Designing a nanobody against a DUF3221 domain protein

A tryptophan flanked by aspartates and a leucine stands out in a loop of the target, a DUF3221 domain-containing protein from Paenibacillaceae. No binding measurements enter this account; every structure and outcome is a prediction.

Target sequence: MYRFLVILILVILLSSCNKTNGEEFTISGKVTAIDAKNHYVYVDNQGPIKYKDYNELEIGQRVTFVLYSKSKDDLWDPKLIKIKSFKSP

Starting nanobody: QVQLQESGGGLVQAGGSLRLSCTASGRTISDFTVGWFRQAPGKEREFVATVSRSGSRTDYADSVKGRFTISRDNAKNTVYLQMNSLKPEDTAVYYCAAIDFSGGSYREIKFYWGQGTQVTVSS

Backbone model:
């Protein structure tokens, strides 16, 4: 009895670990604004992108962010959009 | 290509209300996540509110939460920002932005900006 329930729980947990919603996307361009209070960066006026190293960037610097959103409904929420990678030439 | 036009800005007394509209042409607004942003003189553009394509999810900057409401009417190809209990600190040019997440592969995305509408809140 409990062994079947444990197996069923494991199947549910494995299914719950499946990532079904995320999309990778890229924003490239020049840094146009930095909001130091919120740690936000804007690239060609696009964002906000929350970036831990915001203070290492300069206005006009060319950057590429590869981002990932877990939201199926595609809300632009810097708390839900995560940085996969960052590149500056 | 989507073109956005904001309207509904103006001069209002503190404590008053305004409703901003963002109307799309060229493409349907239903294809886009929409955000409202604002830029006060001498300050950087800041996030105000956002709404998902379906309208089922919204989020707000802390400074406007409880006072501003974003909504969409896809049949009218329009997104609204209802601004209540306005304060002088809300004075800014307000911009709507359309963000296309719908392309399947999000290889590179682009924000499409409106031209902005001025909101001035006098004390």
């Amino acid at each position: 009895m409990y062994r079947f329930l444990v197996i069923l729980i494991l199947v549910i947990l494995l299914s719950s670990c499946n990532k079904t919603n995320g999309e990778e996307f890229t924003i490239s361009g020049k840094v146009t604004a930095i909001d130091a209070k919120n740690h936000y960066v804007y690239v060609d006026n696009q964002g906000p992108i929350k970036y831990k190293d915001y203070n290492e960037l300069e206005i006009g610097q060319r950057v590429t962010f590869v981002l990932y959103s877990k939201s199926k409904d595609d809300l632009w929420d810097p708390k839900l959009i995560k940085i996969k990678s960052f590149k500056s030439p | 290509q989507v073109q956005l036009q904001e309207s509904g800005g103006g001069l209002v007394q503190a404590g008053g209300s305004l409703r901003l509209s963002c109307t799309a042409s060229g493409r349907t607004i239903s294809d886009f996540t929409v955000g409202w942003f604002r830029q006060a003189p001498g300050k950087e553009r800041e996030f105000v509110a956002t709404v998902s394509r379906s309208g089922s999810r919204t989020d707000y900057a802390d400074s406007v939460k409880g006072r501003f409401t974003i909504s969409r009417d896809n049949a009218k190809n329009t997104v609204y920002l209802q601004m209540n209990s306005l304060k002088p600190e809300d004075t800014a040019v307000y911009y709507c932005a359309a963000i296309d997440f719908s392309g399947g592969s999000y290889r590179e995305i682009k924000f499409y900006w409106g031209q902005g509408t001025q909101v001035t809140v006098s004390s």

Numbering runs sequentially along each chain, without an antibody scheme. The nanobody's CDR2 lies against target Asp73, Asp74 and Leu75, while CDR3 covers target Trp76 and pairs with the strand at Thr26. Each variant is built on the baseline, the best design so far, and compared with it.

Problem. Are S56G and E108L together predicted to be deleterious to binding?

Solution. Yes, the prediction is deleterious. Binder Ser56 in CDR2 hydrogen-bonds to target Asp73, and binder Glu108 in CDR3 grazes target Thr26 and Ser28. The variant has no reliable pose. Losing the serine hydroxyl may matter, but the replacements cannot be separated, and the starting design stays.

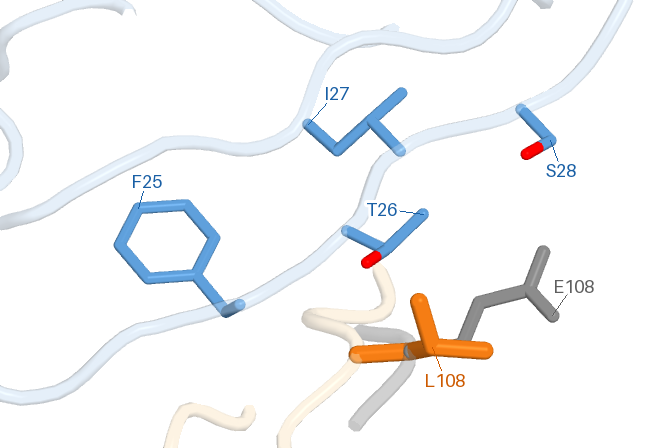
E108L, laid onto the earlier pose beside target Phe25, Thr26, Ile27 and Ser28, with the old side chain gray, the new one orange and target residues blue. Dashes in these pictures mark polar contacts in a single prediction; some don't hold up in repeat predictions, and the text doesn't count them.

Problem. Would Y106R be considered affinity-maturing in the model?

Solution. Yes, predicted affinity matures greatly. In CDR3, Tyr106 merely rests against target Glu24, whereas Arg106 forms a salt bridge and a backbone-to-backbone hydrogen bond with it. A positive side chain plausibly suits this acidic spot better than a ring. Y106R joins the baseline.

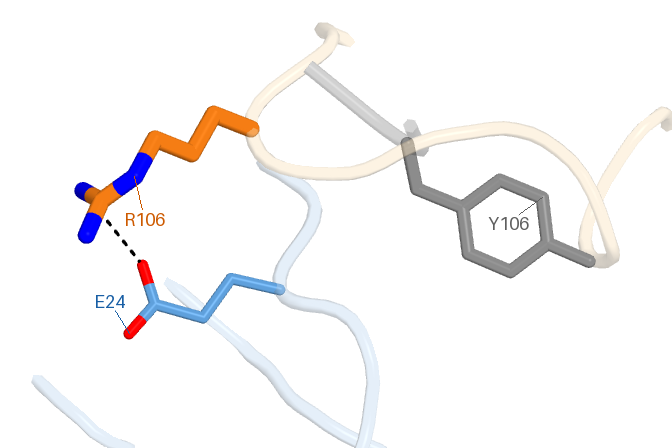
Y106R beside target Glu24, with the old binder laid onto the new pose.

Problem. Explain whether the R57S, D59N, I109A variant gains or loses predicted affinity against the baseline.

Solution. It gains predicted affinity. In CDR2, Ser57 trades arginine's salt bridge with target Asp73 for a hydrogen bond and still touches target Leu75. Asn59 gives up a salt bridge to target Lys79 but removes a negative charge beside target Asp77, possibly relieving repulsion. In CDR3, Ala109 retains isoleucine's packing against target Phe25 and Ile27 and its backbone bond to Thr26. Binder Thr50 also shifts its contact from target Leu75 to Trp76. The credit is shared, and all three replacements are kept.

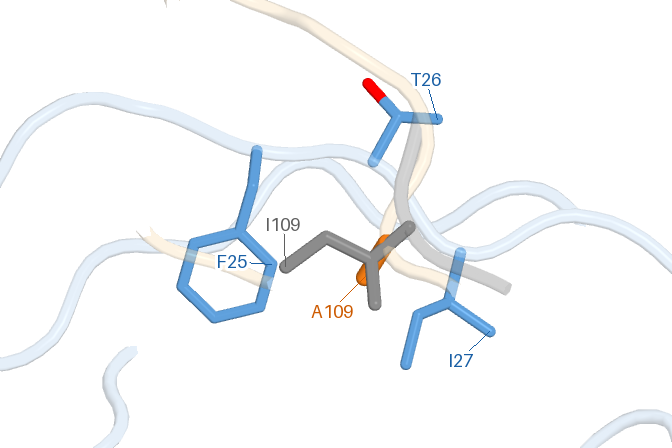
I109A beside target Phe25, Thr26 and Ile27.

Problem. Is modelled binding worse or better with S52F, S105T and E108S?

Solution. Much worse in the model, which cannot place the variant with confidence. Binder Ser52 nestles against target Asp73 and Leu75, where a phenyl ring may not fit. Binder Glu108 now hydrogen-bonds to the backbone of target Ser28, which a shorter serine might not reach. Binder Ser105 only brushes target Glu23.

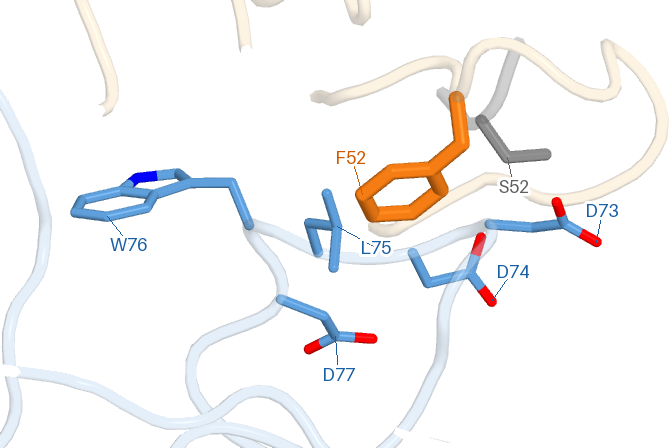
S52F beside the target loop from Asp73 to Asp77.

Problem. What is the expected affinity change for S52Q, R53K and S105D?

Solution. A large decrease is expected, with no dependable pose. Glutamine again enlarges binder position 52. In CDR2, Arg53 packs, hydrogen-bonds and forms a salt bridge with target Asp74; lysine keeps the charge but lacks the broad guanidinium group. Binder Asp105 would bring negative charge near target Glu23. Any of these could contribute.

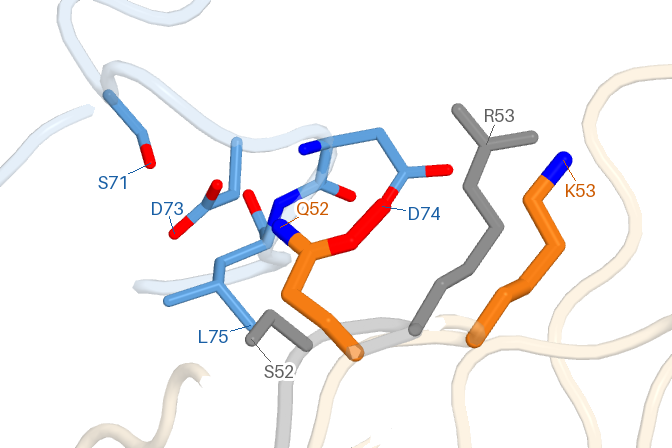
S52Q and R53K beside target Ser71, Asp73, Asp74 and Leu75.

Problem. Are F101Y and F111A computed to be deleterious to binding?

Solution. Yes, severely so in the computation, which finds no convincing pose. Both CDR3 phenylalanines lie against target Trp76, with Phe101 also touching target Phe25 and Asp74, and Phe111 touching target Gln46 and Gly47. Alanine removes one ring, and tyrosine adds a hydroxyl to the other. Either could disturb this aromatic cluster.

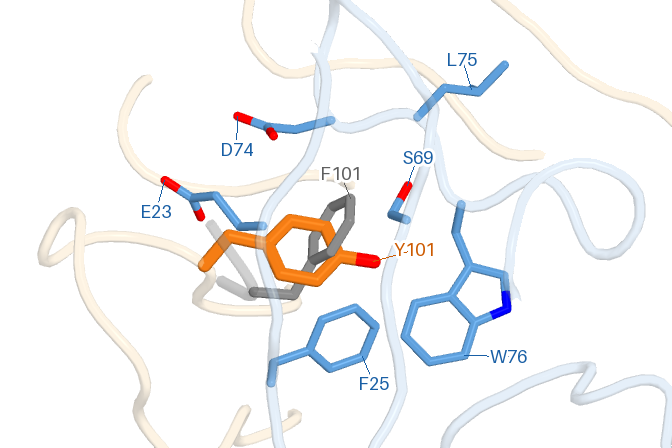
F101Y among target Phe25, Asp74, Leu75 and Trp76.

Problem. Would T33D with G104R count as affinity-maturing in the prediction?

Solution. No, predicted affinity erodes sharply. In CDR1, Thr33 hydrogen-bonds to the backbone of target Asp74, while Asp33 only packs against target Leu75 and brings an acid to an acidic loop. Binder Gly104 skims target Glu23, and Arg104 finds no lasting partner. Framework contacts also rearrange, with binder Phe47 leaving target Tyr42 and Pro48 for Trp76 and Asp77.

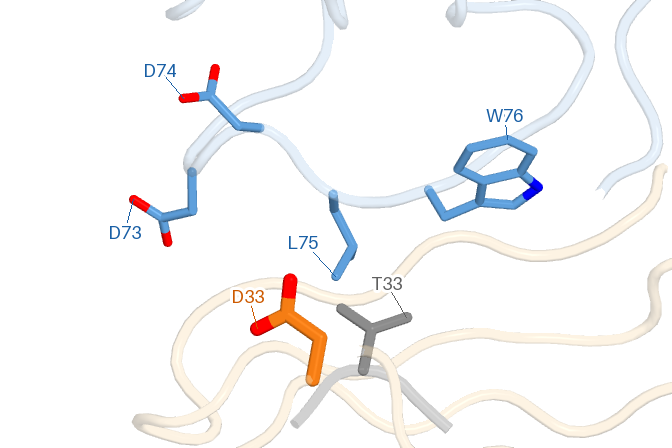
T33D beside target Asp73, Asp74, Leu75 and Trp76.

Problem. Explain whether the T33G, I99M variant gains or loses modelled affinity.

Solution. It gains modelled affinity. Binder Gly33 surrenders the hydrogen bond to target Asp74 and hardly touches it, while Met99 in CDR3 packs against target Trp76 as isoleucine does. Binder Arg53 and Ser54 gain hydrogen bonds to target Asp73, although binder Ser57 loses its contacts. Extra room at position 33 or a more flexible chain at 99 may let the loops settle differently. Both replacements enter the baseline.

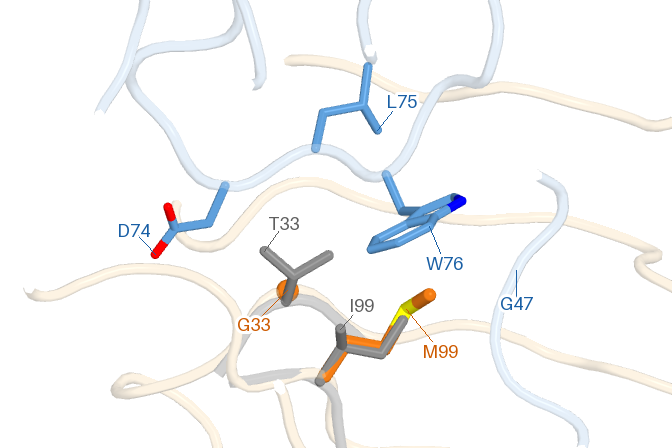
T33G and I99M beside target Gly47, Asp74, Leu75 and Trp76.

Problem. Is predicted binding worse or better with G33R?

Solution. The prediction is far worse. Unlike glycine, binder Arg33 forms a salt bridge with target Asp74 and presses against it, Leu75 and Trp76. However, the pose shifts, and framework residues Glu44, Arg45 and Phe47 lose contacts with target Ala33, Asn45 and Tyr42, respectively. The likely lesson is that a favorable charge cannot compensate for too much bulk here.

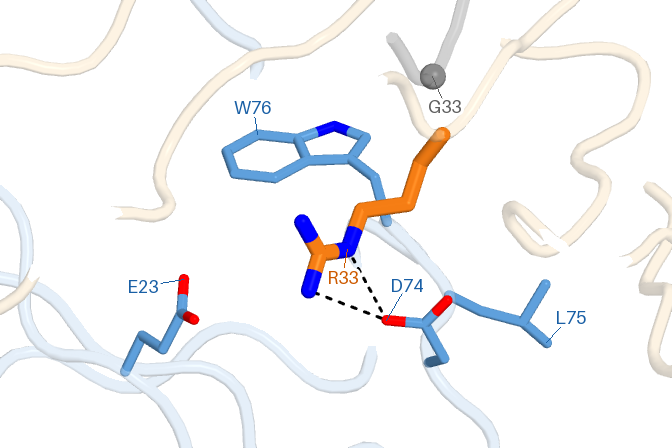
G33R beside target Glu23, Asp74, Leu75 and Trp76.

Problem. What affinity change is expected from N59W, K110G and F111G?

Solution. A steep drop is expected, and the pose is uncertain. Binder Asn59 touches target Asp77 and hydrogen-bonds to Lys79, a polar setting that may suit tryptophan poorly. Binder Lys110 only grazes target Gln46, but consecutive glycines could loosen CDR3, and F111G strips a ring from target Trp76.

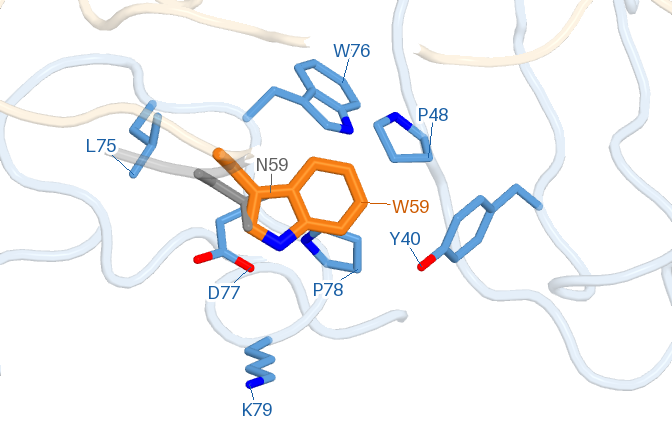
N59W near target Trp76, Asp77, Pro78 and Lys79.

Problem. Are G103S, E108L and F111N deleterious to predicted binding?

Solution. Yes, they are predicted to be highly deleterious, leaving no trustworthy pose. Binder Gly103 has little contact with target Glu23. Binder Glu108 lies along target Thr26 and Ile27, and a leucine side chain cannot reproduce its hydrogen bond to target Ser28. Binder Asn111 would offer target Trp76 a small polar amide in place of a ring.

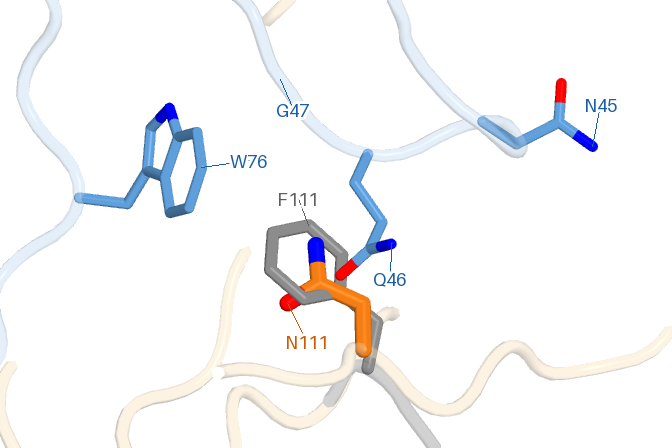
F111N beside target Asn45, Gln46, Gly47 and Trp76.

Problem. Would the model consider S105G with F111V affinity-maturing?

Solution. No, modelled affinity erodes heavily and no clear pose emerges. Binder Ser105 is peripheral, just brushing target Glu24, so suspicion falls on position 111. Valine is hydrophobic but probably too short to span target Gln46 and Trp76, though an effect of glycine on the loop remains possible.

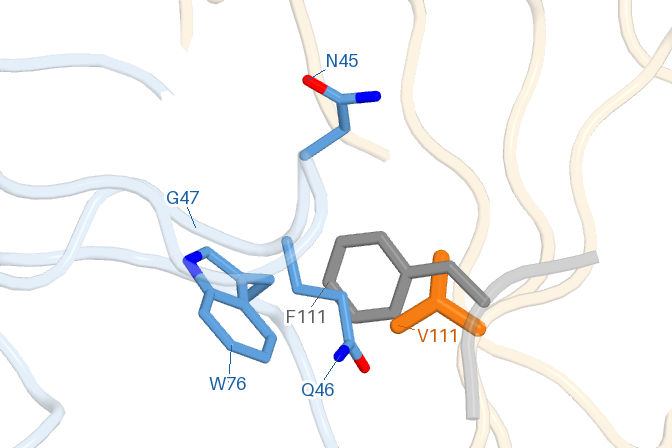
F111V beside target Asn45, Gln46, Gly47 and Trp76.

Problem. Explain whether S54N gains or loses computed affinity.

Solution. Neither; computed affinity is roughly conserved. In CDR2, Ser54 hydrogen-bonds to target Asp73 through both backbone and side chain, whereas Asn54 scarcely reaches it. Binder Ser57 regains contact with target Leu75. The lost bonds appear dispensable or compensated, and the baseline keeps serine.

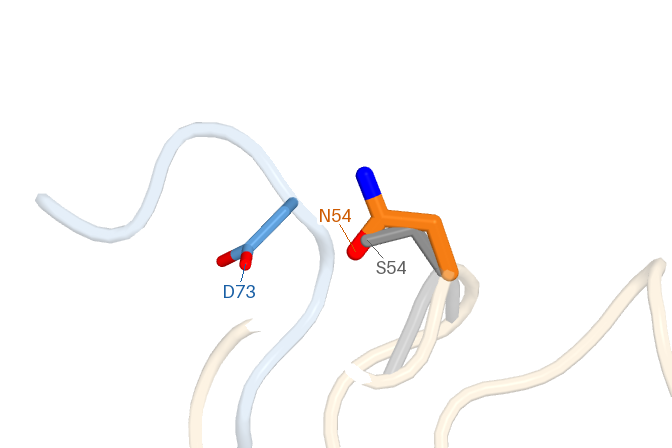
S54N beside target Asp73.

Problem. Is binding predicted to be worse or better with S56G and N59D?

Solution. It is predicted to be much worse. Binder Gly56 loses serine's hydrogen bond to target Asp73. Binder Asp59 restores the salt bridge with target Lys79 but also the like charge beside Asp77, and binder Lys65 now sits close to the similarly charged target Lys79. The result fits the earlier variants at both positions without isolating either.

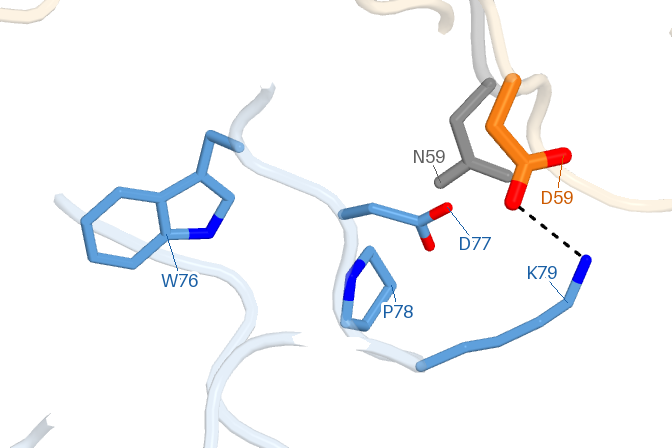
N59D beside target Trp76, Asp77, Pro78 and Lys79.

Problem. What is the expected affinity change for E108D with F111W?

Solution. A large decrease is expected, and the variant has no credible pose. Both replacements preserve chemical class but alter size. Binder Asp108 may fall short of target Ser28, while binder Trp111 may crowd the space between target Gln46 and Trp76.

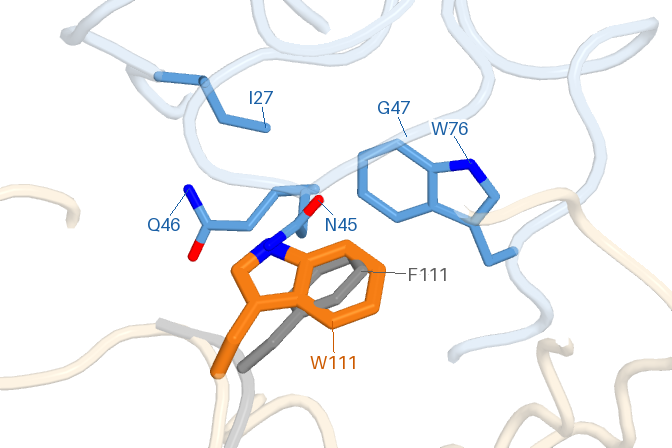
F111W, laid onto the earlier pose beside target Ile27, Asn45, Gln46, Gly47 and Trp76.

Problem. Is T58I predicted to be deleterious to binding?

Solution. No, the prediction is about neutral. Threonine and isoleucine at this CDR2 position both make only glancing contact with target Leu75. Binder Arg53 gains a hydrogen bond to the backbone of target Lys72, while binder Glu108 stops packing against target Thr26. The baseline keeps threonine.

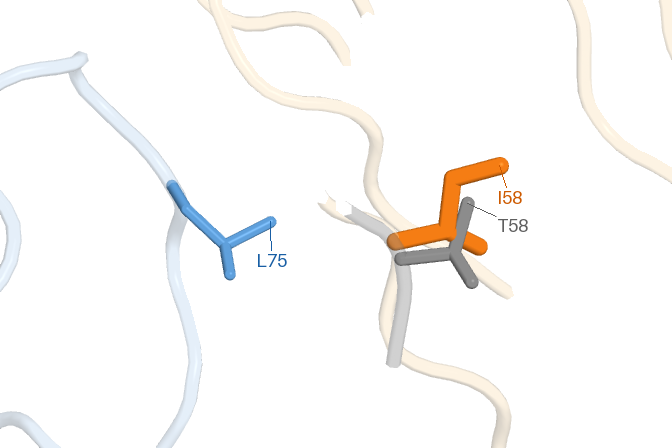
T58I beside target Leu75.

The best design carries T33G, R57S, D59N, I99M, Y106R and I109A. Its modelled interface is confident, and it is predicted to bind far better than the start.

Final nanobody: QVQLQESGGGLVQAGGSLRLSCTASGRTISDFGVGWFRQAPGKEREFVATVSRSGSSTNYADSVKGRFTISRDNAKNTVYLQMNSLKPEDTAVYYCAAMDFSGGSRREAKFYWGQGTQVTVSS

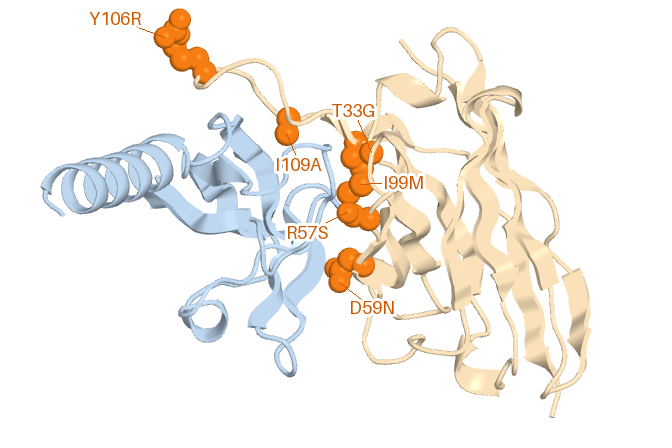
The final complex, with the target pale blue, the binder pale orange and the side chains that differ from the start as orange spheres.

The predictions favor a binder that surrounds target Trp76 with hydrophobic side chains: Met99, Phe101 and Phe111. Every variant replacing Phe111 fares far worse, though each carries other replacements too. Along target Phe25 to Ser28, they favor backbone pairing through binder Arg107 and Ala109, with Glu108 alongside. Arginine at binder position 106, near target Glu24, gives the clearest individual gain, although its salt bridge does not persist in the final model.

At target Asp73 and Asp74, the predictions favor binder Arg53 and small hydrogen-bonding side chains at 52 and 56, with neutral Asn59 facing target Asp77 and Lys79. Binder positions 54 and 58 tolerate the replacements tried. The predictions argue against bulk at binder position 33 and, less directly, against enlarging position 52 or placing acids beside the target's aspartates, even where a new salt bridge is on offer.